Student: How does an antibody grip a site where small, greasy helical patches lie among charged and polar side chains, which are costly to strip of water? The target is a RidA family protein from Actinomycetes, and the binder is an antibody Fv.

Target sequence: MSAALTPPPAQTFRAVTGTLVMFAGVVGVDDAWRPVKGSFLDEAAAVFARLNSNLADAGLDRDSVVSARCYLTDFADFADFNVAWQAFFGPGAPPRTTIGATLHPPFRFEIEIVAEKPAPAIAPEKGTHP

Starting heavy and light chains: VH: QVQLQQSGAELVKPGASVKLSCKASGYTYTYYYIYWVKQRPGQGLEWIGEILISSAITNFNEKFKSKATLTVDKSSSTAYMQLSSLTSEDSAVYYCTRGIVLGYWGQGTLVTVSA VL: DIQMTQSPASLSVSVGETVTITCRASENLQNMLAWYQQKQGKSPQLLVYAASKLADGVPSRFSGSGSGTQYSLKINSLQSEDFGSYYCQHFLKLPITFGGGTKLEIK

Predicted structure:
Amino acid sequence: MSAALTPPPAQTFRAVTGTLVMFAGVVGVDDAWRPVKGSFLDEAAAVFARLNSNLADAGLDRDSVVSARCYLTDFADFADFNVAWQAFFGPGAPPRTTIGATLHPPFRFEIEIVAEKPAPAIAPEKGTHP
Amino acid sequence: QVQLQQSGAELVKPGASVKLSCKASGYTYTYYYIYWVKQRPGQGLEWIGEILISSAITNFNEKFKSKATLTVDKSSSTAYMQLSSLTSEDSAVYYCTRGIVLGYWGQGTLVTVSA
Amino acid sequence: DIQMTQSPASLSVSVGETVTITCRASENLQNMLAWYQQKQGKSPQLLVYAASKLADGVPSRFSGSGSGTQYSLKINSLQSEDFGSYYCQHFLKLPITFGGGTKLEIK
Repeated sequence: MSAALTPPPAQTFRAVTGTLVMFAGVVGVDDAWRPVKGSFLDEAAAVFARLNSNLADAGLDRDSVVSARCYLTDFADFADFNVAWQAFFGPGAPPRTTIGATLHPPFRFEIEIVAEKPAPAIAPEKGTHP
Repeated sequence: QVQLQQSGAELVKPGASVKLSCKASGYTYTYYYIYWVKQRPGQGLEWIGEILISSAITNFNEKFKSKATLTVDKSSSTAYMQLSSLTSEDSAVYYCTRGIVLGYWGQGTLVTVSA
Repeated sequence: DIQMTQSPASLSVSVGETVTITCRASENLQNMLAWYQQKQGKSPQLLVYAASKLADGVPSRFSGSGSGTQYSLKINSLQSEDFGSYYCQHFLKLPITFGGGTKLEIK
């Protein structure tokens, strides 16, 4: 019998009522768009830091994220990916899909998110009938 | 190799302010956090807050939100922490640290608040 | 805030003994827990992350275990260089908090 796998540290679903905001995929680059060097955790930290900056530019934060697609070139990095993921999203992490992919060298990790901007409040109209 | 070099020891009077620095060097880029940690003599560790070097986004432990101000000079990869309205409770060693798992620590800066 | 309770607060042991230090959290950490060693006059150094992963260069006599709210650091066959203070720390959510520490002293 094979060993049981660890459940992903992520919600199974997230319902939305606001406007969806689509973000471009993020890879680990520096300010000059050169690939960051170092361990997988160094690369992942840069990816999530860039993601956080992109969210802030849209007036959002990590709690606004409602879905993620995660791409790894090598599943030997899966445990360290989960460490970086949980450090960024914490206990309320959004639903995700993680798959193996060929990425443009030398990247090992890419993430694509969808976030939610809350719907504007709409005051109820006063009724004058019945 | 990431290295964190902190500023030297400070001897200050109650009520004053002090500004501590933490310079990152080595293979660096701006997409990382610097975390600040307080250790009083013979006591444990307290997380003060964090700053993202690329954008100056901060988060604070509520205990320290009115005590500490975090800033960054992105061009020199230097993070700063200003501690205001110093009291004897602020006498401690202050560390900066980096990484998701805090694998890189500065050497610490001793702050002594003495009348 | 997540409260971290570390025990024992101090421990007097001899070289060659096996030591276990425990850390209890006020809520499930989902294995987002690290252990640090701090020698006298030095900055903390990472020993273990993600509850059980050994940091680079750390001797195999150190091991971490546990899940949920209960975690342990074990030092097999204690060496003279292992004396100092040990801290657990969660990194599940902000604010990050540390255990109160365990001072490991030579008997």

Tutor: It has to cover the greasy patches while giving buried polar groups new partners. Initially, the heavy chain lies across the target's D30–D31 loop and the helix bearing A49, while the light chain covers the helix bearing V83. Numbering is sequential along each chain. All the structures and binding effects here are computed, not measured.

Student: What does heavy-chain T28S do?

Tutor: It scores above the starting design and is kept. The threonine in CDR-H1 has no steady contact, and serine only grazes target D31. Heavy-chain T30 gains a backbone hydrogen bond to that aspartate, while some packing on target A46 and A49 disappears. Removing a methyl group may let the loop settle differently.

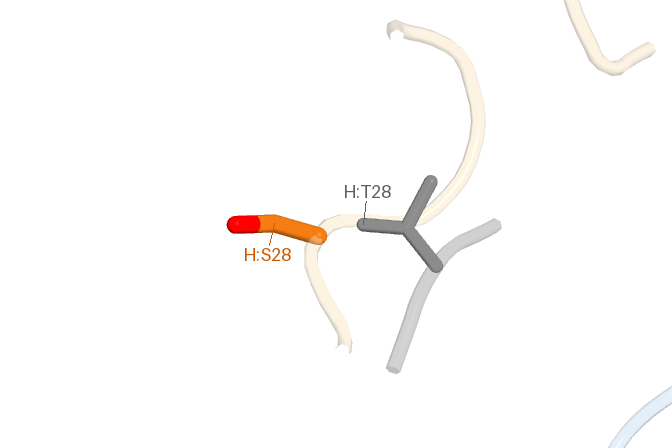
Heavy-chain T28S, with the old binder laid onto the new pose and no target residue near enough to draw; close-ups show old side chains gray, new ones orange and target residues blue. Only one of the repeated predictions is pictured each time, with dashes for its possible hydrogen bonds; some don't hold up in repeat predictions, and the text doesn't count them.

Student: What about heavy-chain Y27F and Y29L with light-chain Q30P?

Tutor: That design scores far below the best design so far. Beforehand, the two CDR-H1 tyrosines rest against target K37, D30 and V36, and the CDR-L1 glutamine brushes target Q86. The variant has no reliable pose, so its contacts cannot explain the drop. Proline might distort its loop, but no substitution can be singled out.

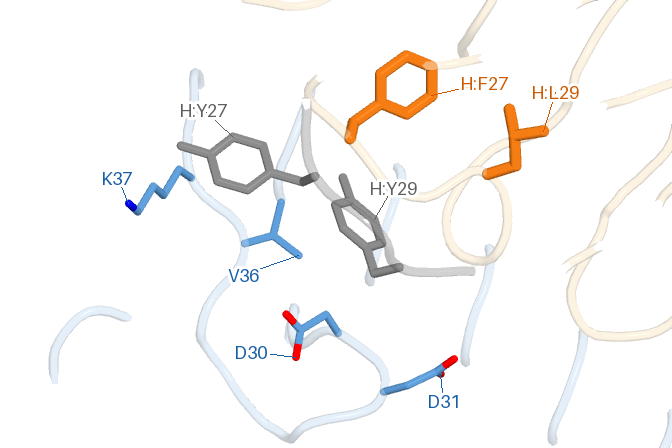
Heavy-chain Y27F and Y29L, with target D30, D31, V36 and K37.

Student: And heavy-chain Y31R with Y104I?

Tutor: The pair is predicted to diminish binding greatly. Heavy-chain Y31 lies against target D30, D31 and R50, and Y104 in CDR-H3 hydrogen-bonds to target D42. Again, the variant's placement is uncertain. Isoleucine cannot make that bond, and arginine might be repelled by target R50, so either could contribute.

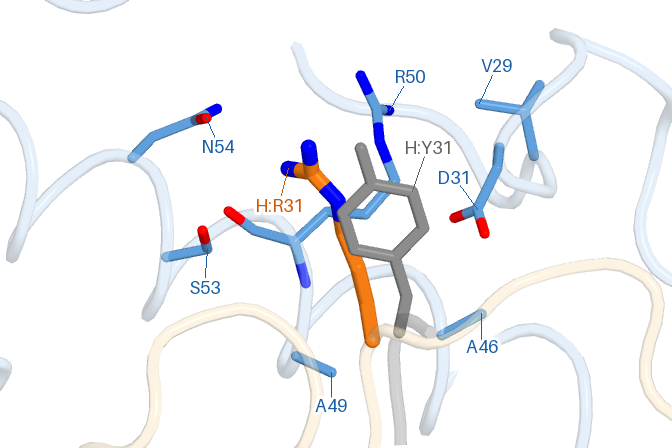
Heavy-chain Y31R laid onto the earlier design's pose, near target D31, A49 and R50.

Student: How does heavy-chain Y33F fare?

Tutor: It scores below the best design so far. This CDR-H1 tyrosine packs against target A49 and hydrogen-bonds to target N52 and R62, whereas phenylalanine only skims the latter two. Heavy-chain T30 also loosens its hold on target D31. Despite a new salt bridge from heavy-chain R98 to target D42, the hydroxyl seems to be missed in this setting.

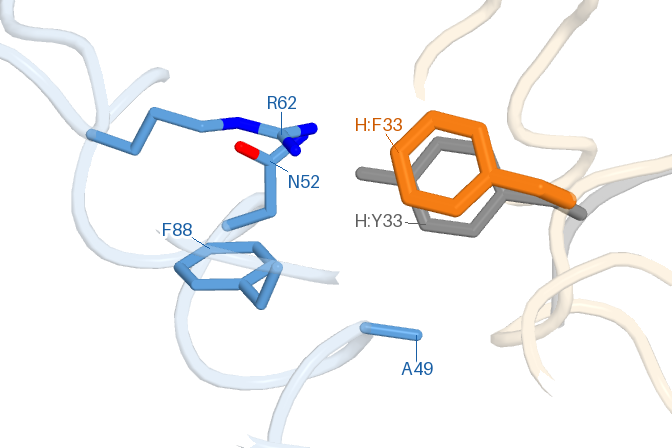
Heavy-chain Y33F beside target A49, N52 and R62.

Student: What happens with light-chain L92P?

Tutor: Predicted binding diminishes. In CDR-L3, leucine has only glancing contact with target Q86, G90 and P91, while proline packs against target Q86, A87 and G90. However, heavy-chain T30 and Y31 lose contacts with target D31. A closer fit here may shift the antibody at the expense of the opposite edge.

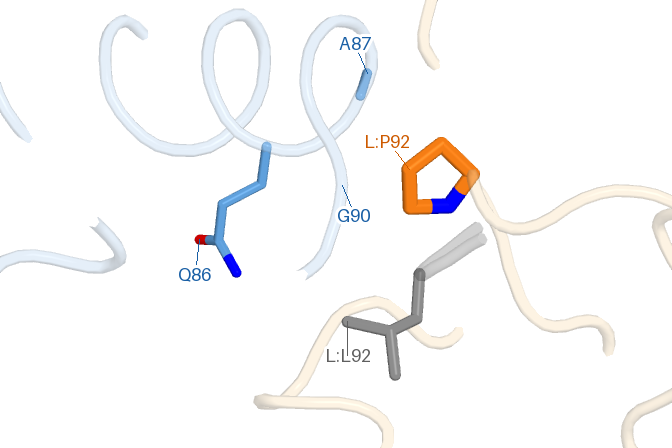
Light-chain L92P with target Q86, A87 and G90.

Student: What about heavy-chain Y29S with light-chain Q30E and L94Y?

Tutor: This design scores above the best design so far, and all three carry forward. Serine retains the contact with target D30 but gives up V36. Glutamate turns a faint contact with target Q86 into a hydrogen bond. In CDR-L3, tyrosine hydrogen-bonds to target R62, where leucine has no steady partner. Better polar pairing plausibly helps, though the credit cannot be divided.

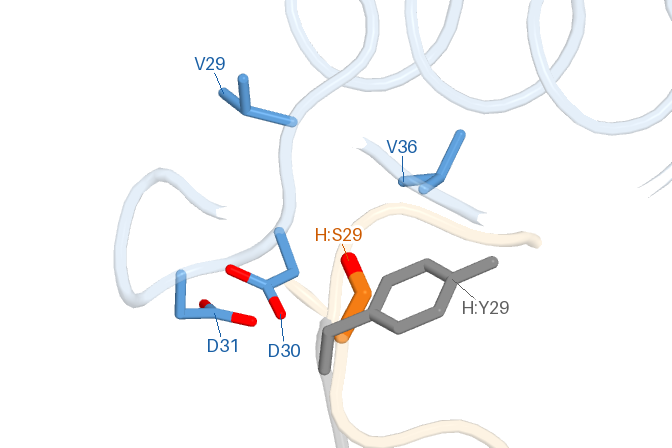
Heavy-chain Y29S near target D30, D31 and V36.

Student: Suppose heavy-chain Y33F returns, together with heavy-chain G103Q?

Tutor: The combination is predicted to boost binding, and both are retained. Phenylalanine trades the hydrogen bonds to target N52 and R62 for packing on A49. In CDR-H3, glutamine just reaches target L41 and D42, where glycine makes no lasting contact, and neighboring heavy-chain Y104 gains packing on target D42.

Light-chain Y94 now offers target R62 another partner, which may make the hydroxyl dispensable. Alternatively, the glutamine may outweigh its loss.

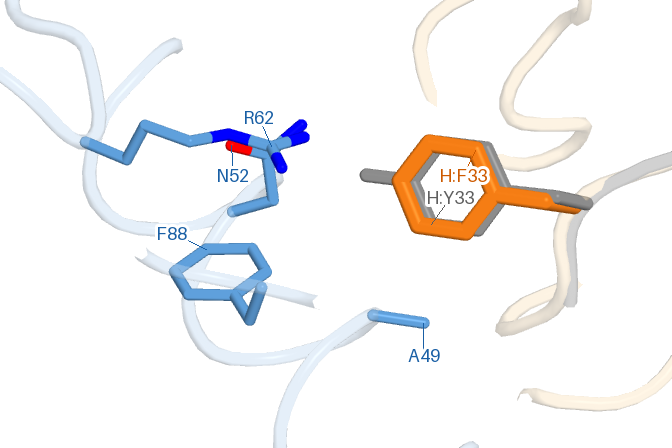
Heavy-chain Y33F near target A49, N52, R62 and F88.

Student: How about heavy-chain S55K with light-chain F91L?

Tutor: They score above the best design so far and join it. The CDR-H2 serine merely grazes target S53, whereas lysine packs against it and forms a salt bridge with target D57. In CDR-L3, leucine gives up phenylalanine's packing on target V83 and brushes Q86 and A87. The charge pair is an appealing explanation, but neither substitution appears alone.

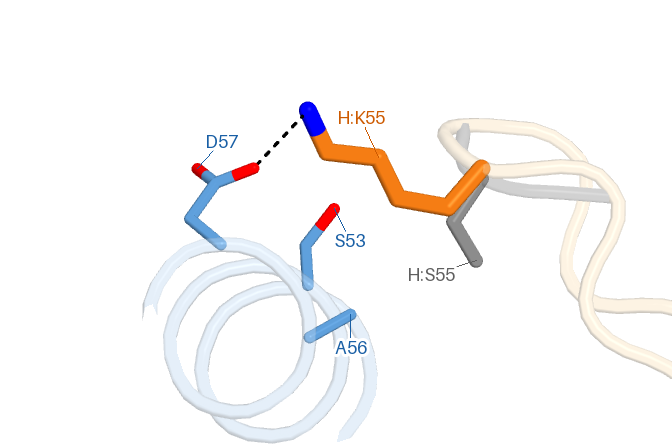
Heavy-chain S55K with target S53, A56 and D57.

Student: And heavy-chain F33T and I100L with light-chain L92V?

Tutor: The design scores about level with the best design so far, which stays. Threonine loses the ring's packing on target A49 and N52. In CDR-H3, leucine keeps target A45 and A84 and adds A44, but releases L41 and V83. Valine sits more loosely by target P91. Polar links to target R62 and Q86 also vanish, so the contacts do not explain why the prediction holds up.

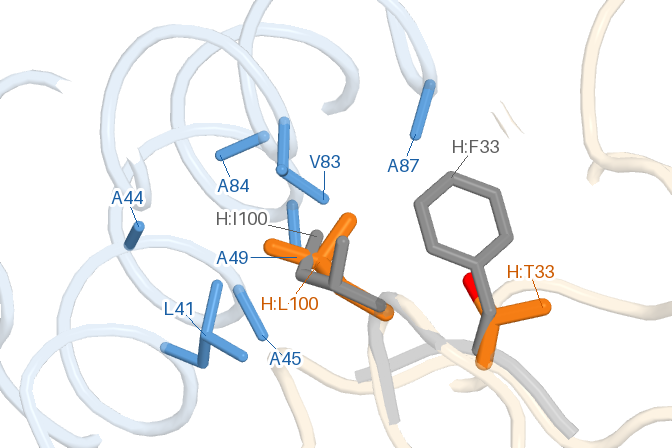
Heavy-chain I100L and F33T near target L41, A45, A49, V83 and A84.

Student: What comes of heavy-chain S29G and L52P with light-chain L92G?

Tutor: They are predicted to diminish binding and are dropped. Leucine in CDR-H2 covers target A49, N52 and S53, while proline only skims N52. The glycines weaken packing on target D30 and P91, and hydrogen bonds to target D31, S53 and Q86 disappear elsewhere. Lost surface and altered backbone flexibility could both matter.

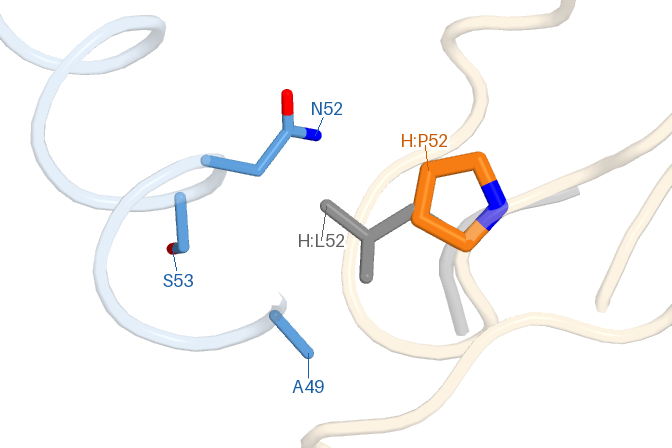
Heavy-chain L52P beside target A49, N52 and S53.

Student: What about heavy-chain F33Y, A56G and Q103E?

Tutor: Predicted binding is essentially unchanged, so none is adopted. Tyrosine restores the hydrogen bonds to target N52 and R62, but heavy-chain E50 loses its salt bridge to that arginine. Glutamate puts negative charge near target D42, and heavy-chain position 56 has no steady contact either way. Gains and losses may cancel.

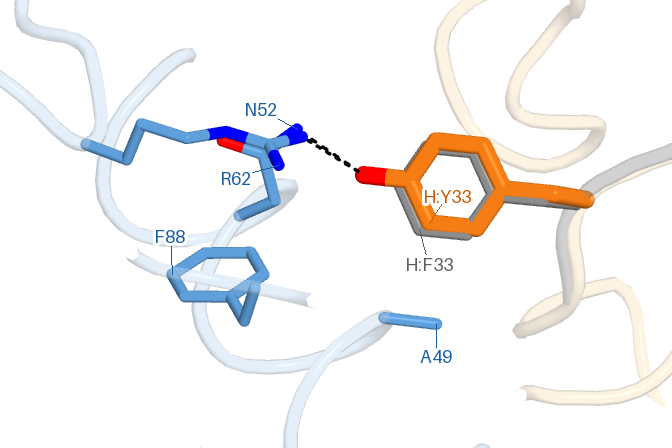
Heavy-chain F33Y with target A49, N52 and R62.

Student: How do heavy-chain S28F, E50Q and V101A do?

Tutor: That design scores below the best design so far. Phenylalanine cannot keep serine's hydrogen bond to target R34. Neutral glutamine in CDR-H2 forfeits the salt bridge to target R62, and alanine in CDR-H3 loses valine's light touch on target L41 and V83. Any of these losses could contribute.

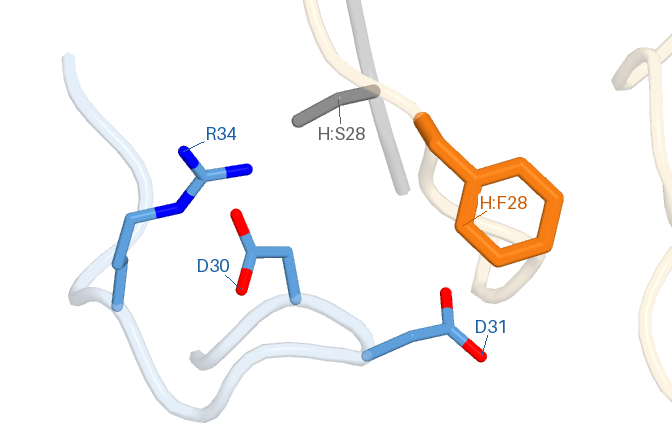
Heavy-chain S28F near target D30, D31 and R34.

Student: And heavy-chain Y27H with light-chain Y49F?

Tutor: It scores roughly the same, leaving the best design so far in place. Histidine gives up only marginal contacts with target V36 and A46. At the light-chain framework position, phenylalanine loses contact with target D80, including a hydrogen bond, but still covers L41 and V83. The ring may matter more than its hydroxyl.

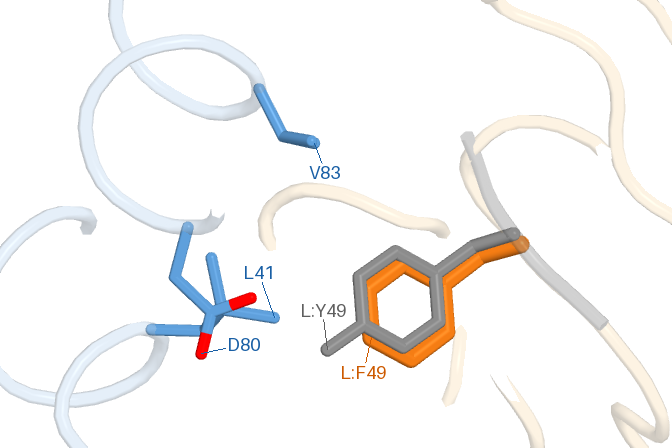
Light-chain Y49F with target L41, D80 and V83.

Student: What about heavy-chain S28D, L52Y and K55H?

Tutor: Together they are predicted to diminish binding. Aspartate loses the hydrogen bond to target R34 and sits near the acidic D30 and D31. Histidine replaces the salt bridge to target D57 with a hydrogen bond. Tyrosine adds hydrogen bonds to target S53 and the A49 backbone, but heavy-chain Y31 and F33 lose their packing on target A49. The larger ring may crowd its neighbors.

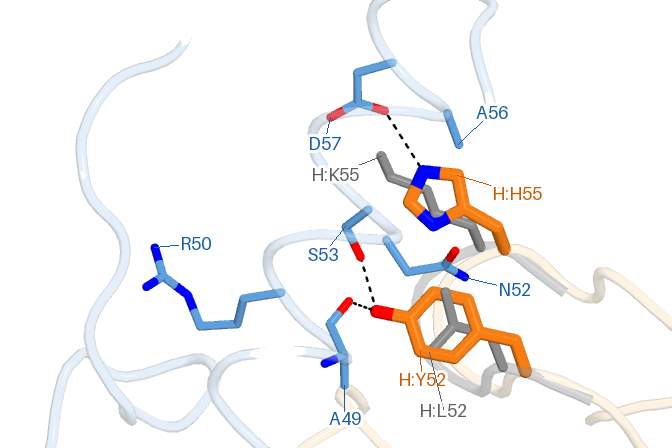
Heavy-chain L52Y and K55H along target A49, N52, S53 and D57.

Student: How does heavy-chain N59G with light-chain Y49D fare?

Tutor: It scores below the best design so far. Glycine in CDR-H2 removes only a faint contact with target R62. Aspartate gives up the ring's packing on target L41 and V83 and places a like charge beside D80. That mismatch seems the likelier cause, although the glycine could contribute.

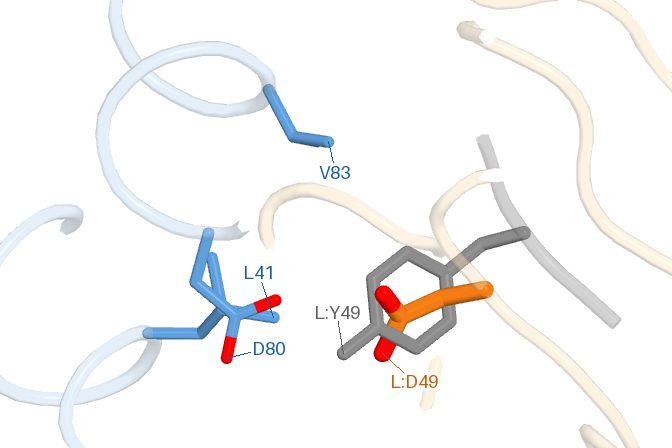
Light-chain Y49D near target L41, D80 and V83.

Student: And heavy-chain Y32F?

Tutor: It makes little difference to predicted binding and is not kept. Either ring only brushes target A49, suggesting that this CDR-H1 hydroxyl does little at the interface.

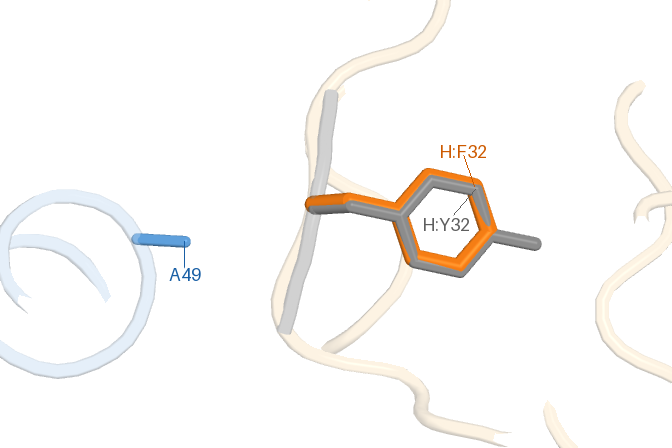
Heavy-chain Y32F beside target A49.

Student: What about heavy-chain S29G and K55Q with light-chain Y49H?

Tutor: Predicted binding diminishes relative to the best design so far. Glycine loosens the contact with target D30. Glutamine hydrogen-bonds to target D57 and the S53 backbone but cannot form a salt bridge. Histidine keeps target L41 and the hydrogen bond to D80, yet loses V83. The new hydrogen bonds apparently do not repay the lost charge pairing and packing.

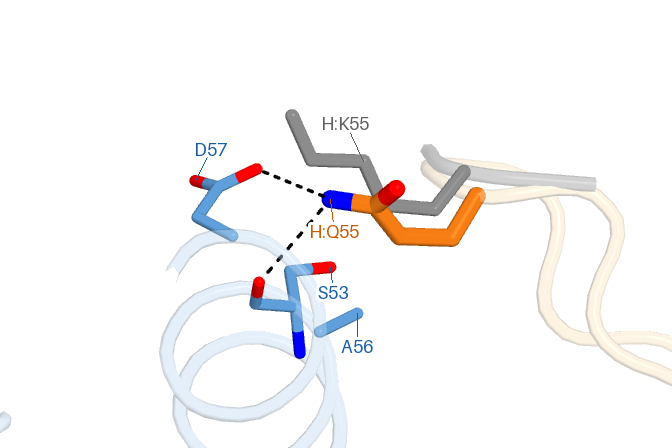
Heavy-chain K55Q with target S53, A56 and D57.

Student: Which design is best overall?

Tutor: The one combining heavy-chain T28S, Y29S, Y33F, S55K and G103Q with light-chain Q30E, F91L and L94Y. It scores far above the start, with a confidently predicted interface.

Final sequences: VH: QVQLQQSGAELVKPGASVKLSCKASGYSSTYYFIYWVKQRPGQGLEWIGEILISKAITNFNEKFKSKATLTVDKSSSTAYMQLSSLTSEDSAVYYCTRGIVLQYWGQGTLVTVSA VL: DIQMTQSPASLSVSVGETVTITCRASENLENMLAWYQQKQGKSPQLLVYAASKLADGVPSRFSGSGSGTQYSLKINSLQSEDFGSYYCQHLLKYPITFGGGTKLEIK

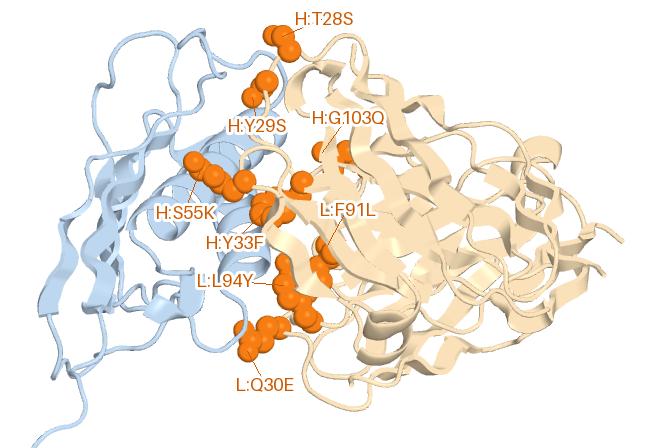
The final complex, with the target pale blue, the binder pale orange and side chains that differ from the start as orange spheres.

Student: So what does this target want from a binder?

Tutor: The predictions favor hydrophobic cover on the helices, bordered by matched polar partners, though many preferences are inferred from grouped substitutions. Heavy-chain I100, light-chain M32 and an aromatic ring at light-chain 49 cover the patch around target L41 and V83. Heavy-chain Y31, F33 and L52 gather around target A49, although heavy-chain position 33 tolerates other residues in some combinations.

At the target's D30–D31 loop, they favor small hydroxyl-bearing side chains at heavy-chain 28 to 30. Elsewhere, they favor heavy-chain K55 opposite target D57, heavy-chain E50 and light-chain Y94 at target R62, and light-chain K53 at target D80. Hydrogen bonds run from heavy-chain Y104 to target D42 and from light-chain E30 to target Q86.

The predictions discourage proline at light-chain 92. More tentatively, they argue against acid beside target D80 or D30, a neutral replacement for heavy-chain K55, swapping heavy-chain Y31 and Y104 together, and prolines or glycines in place of contacting loop residues.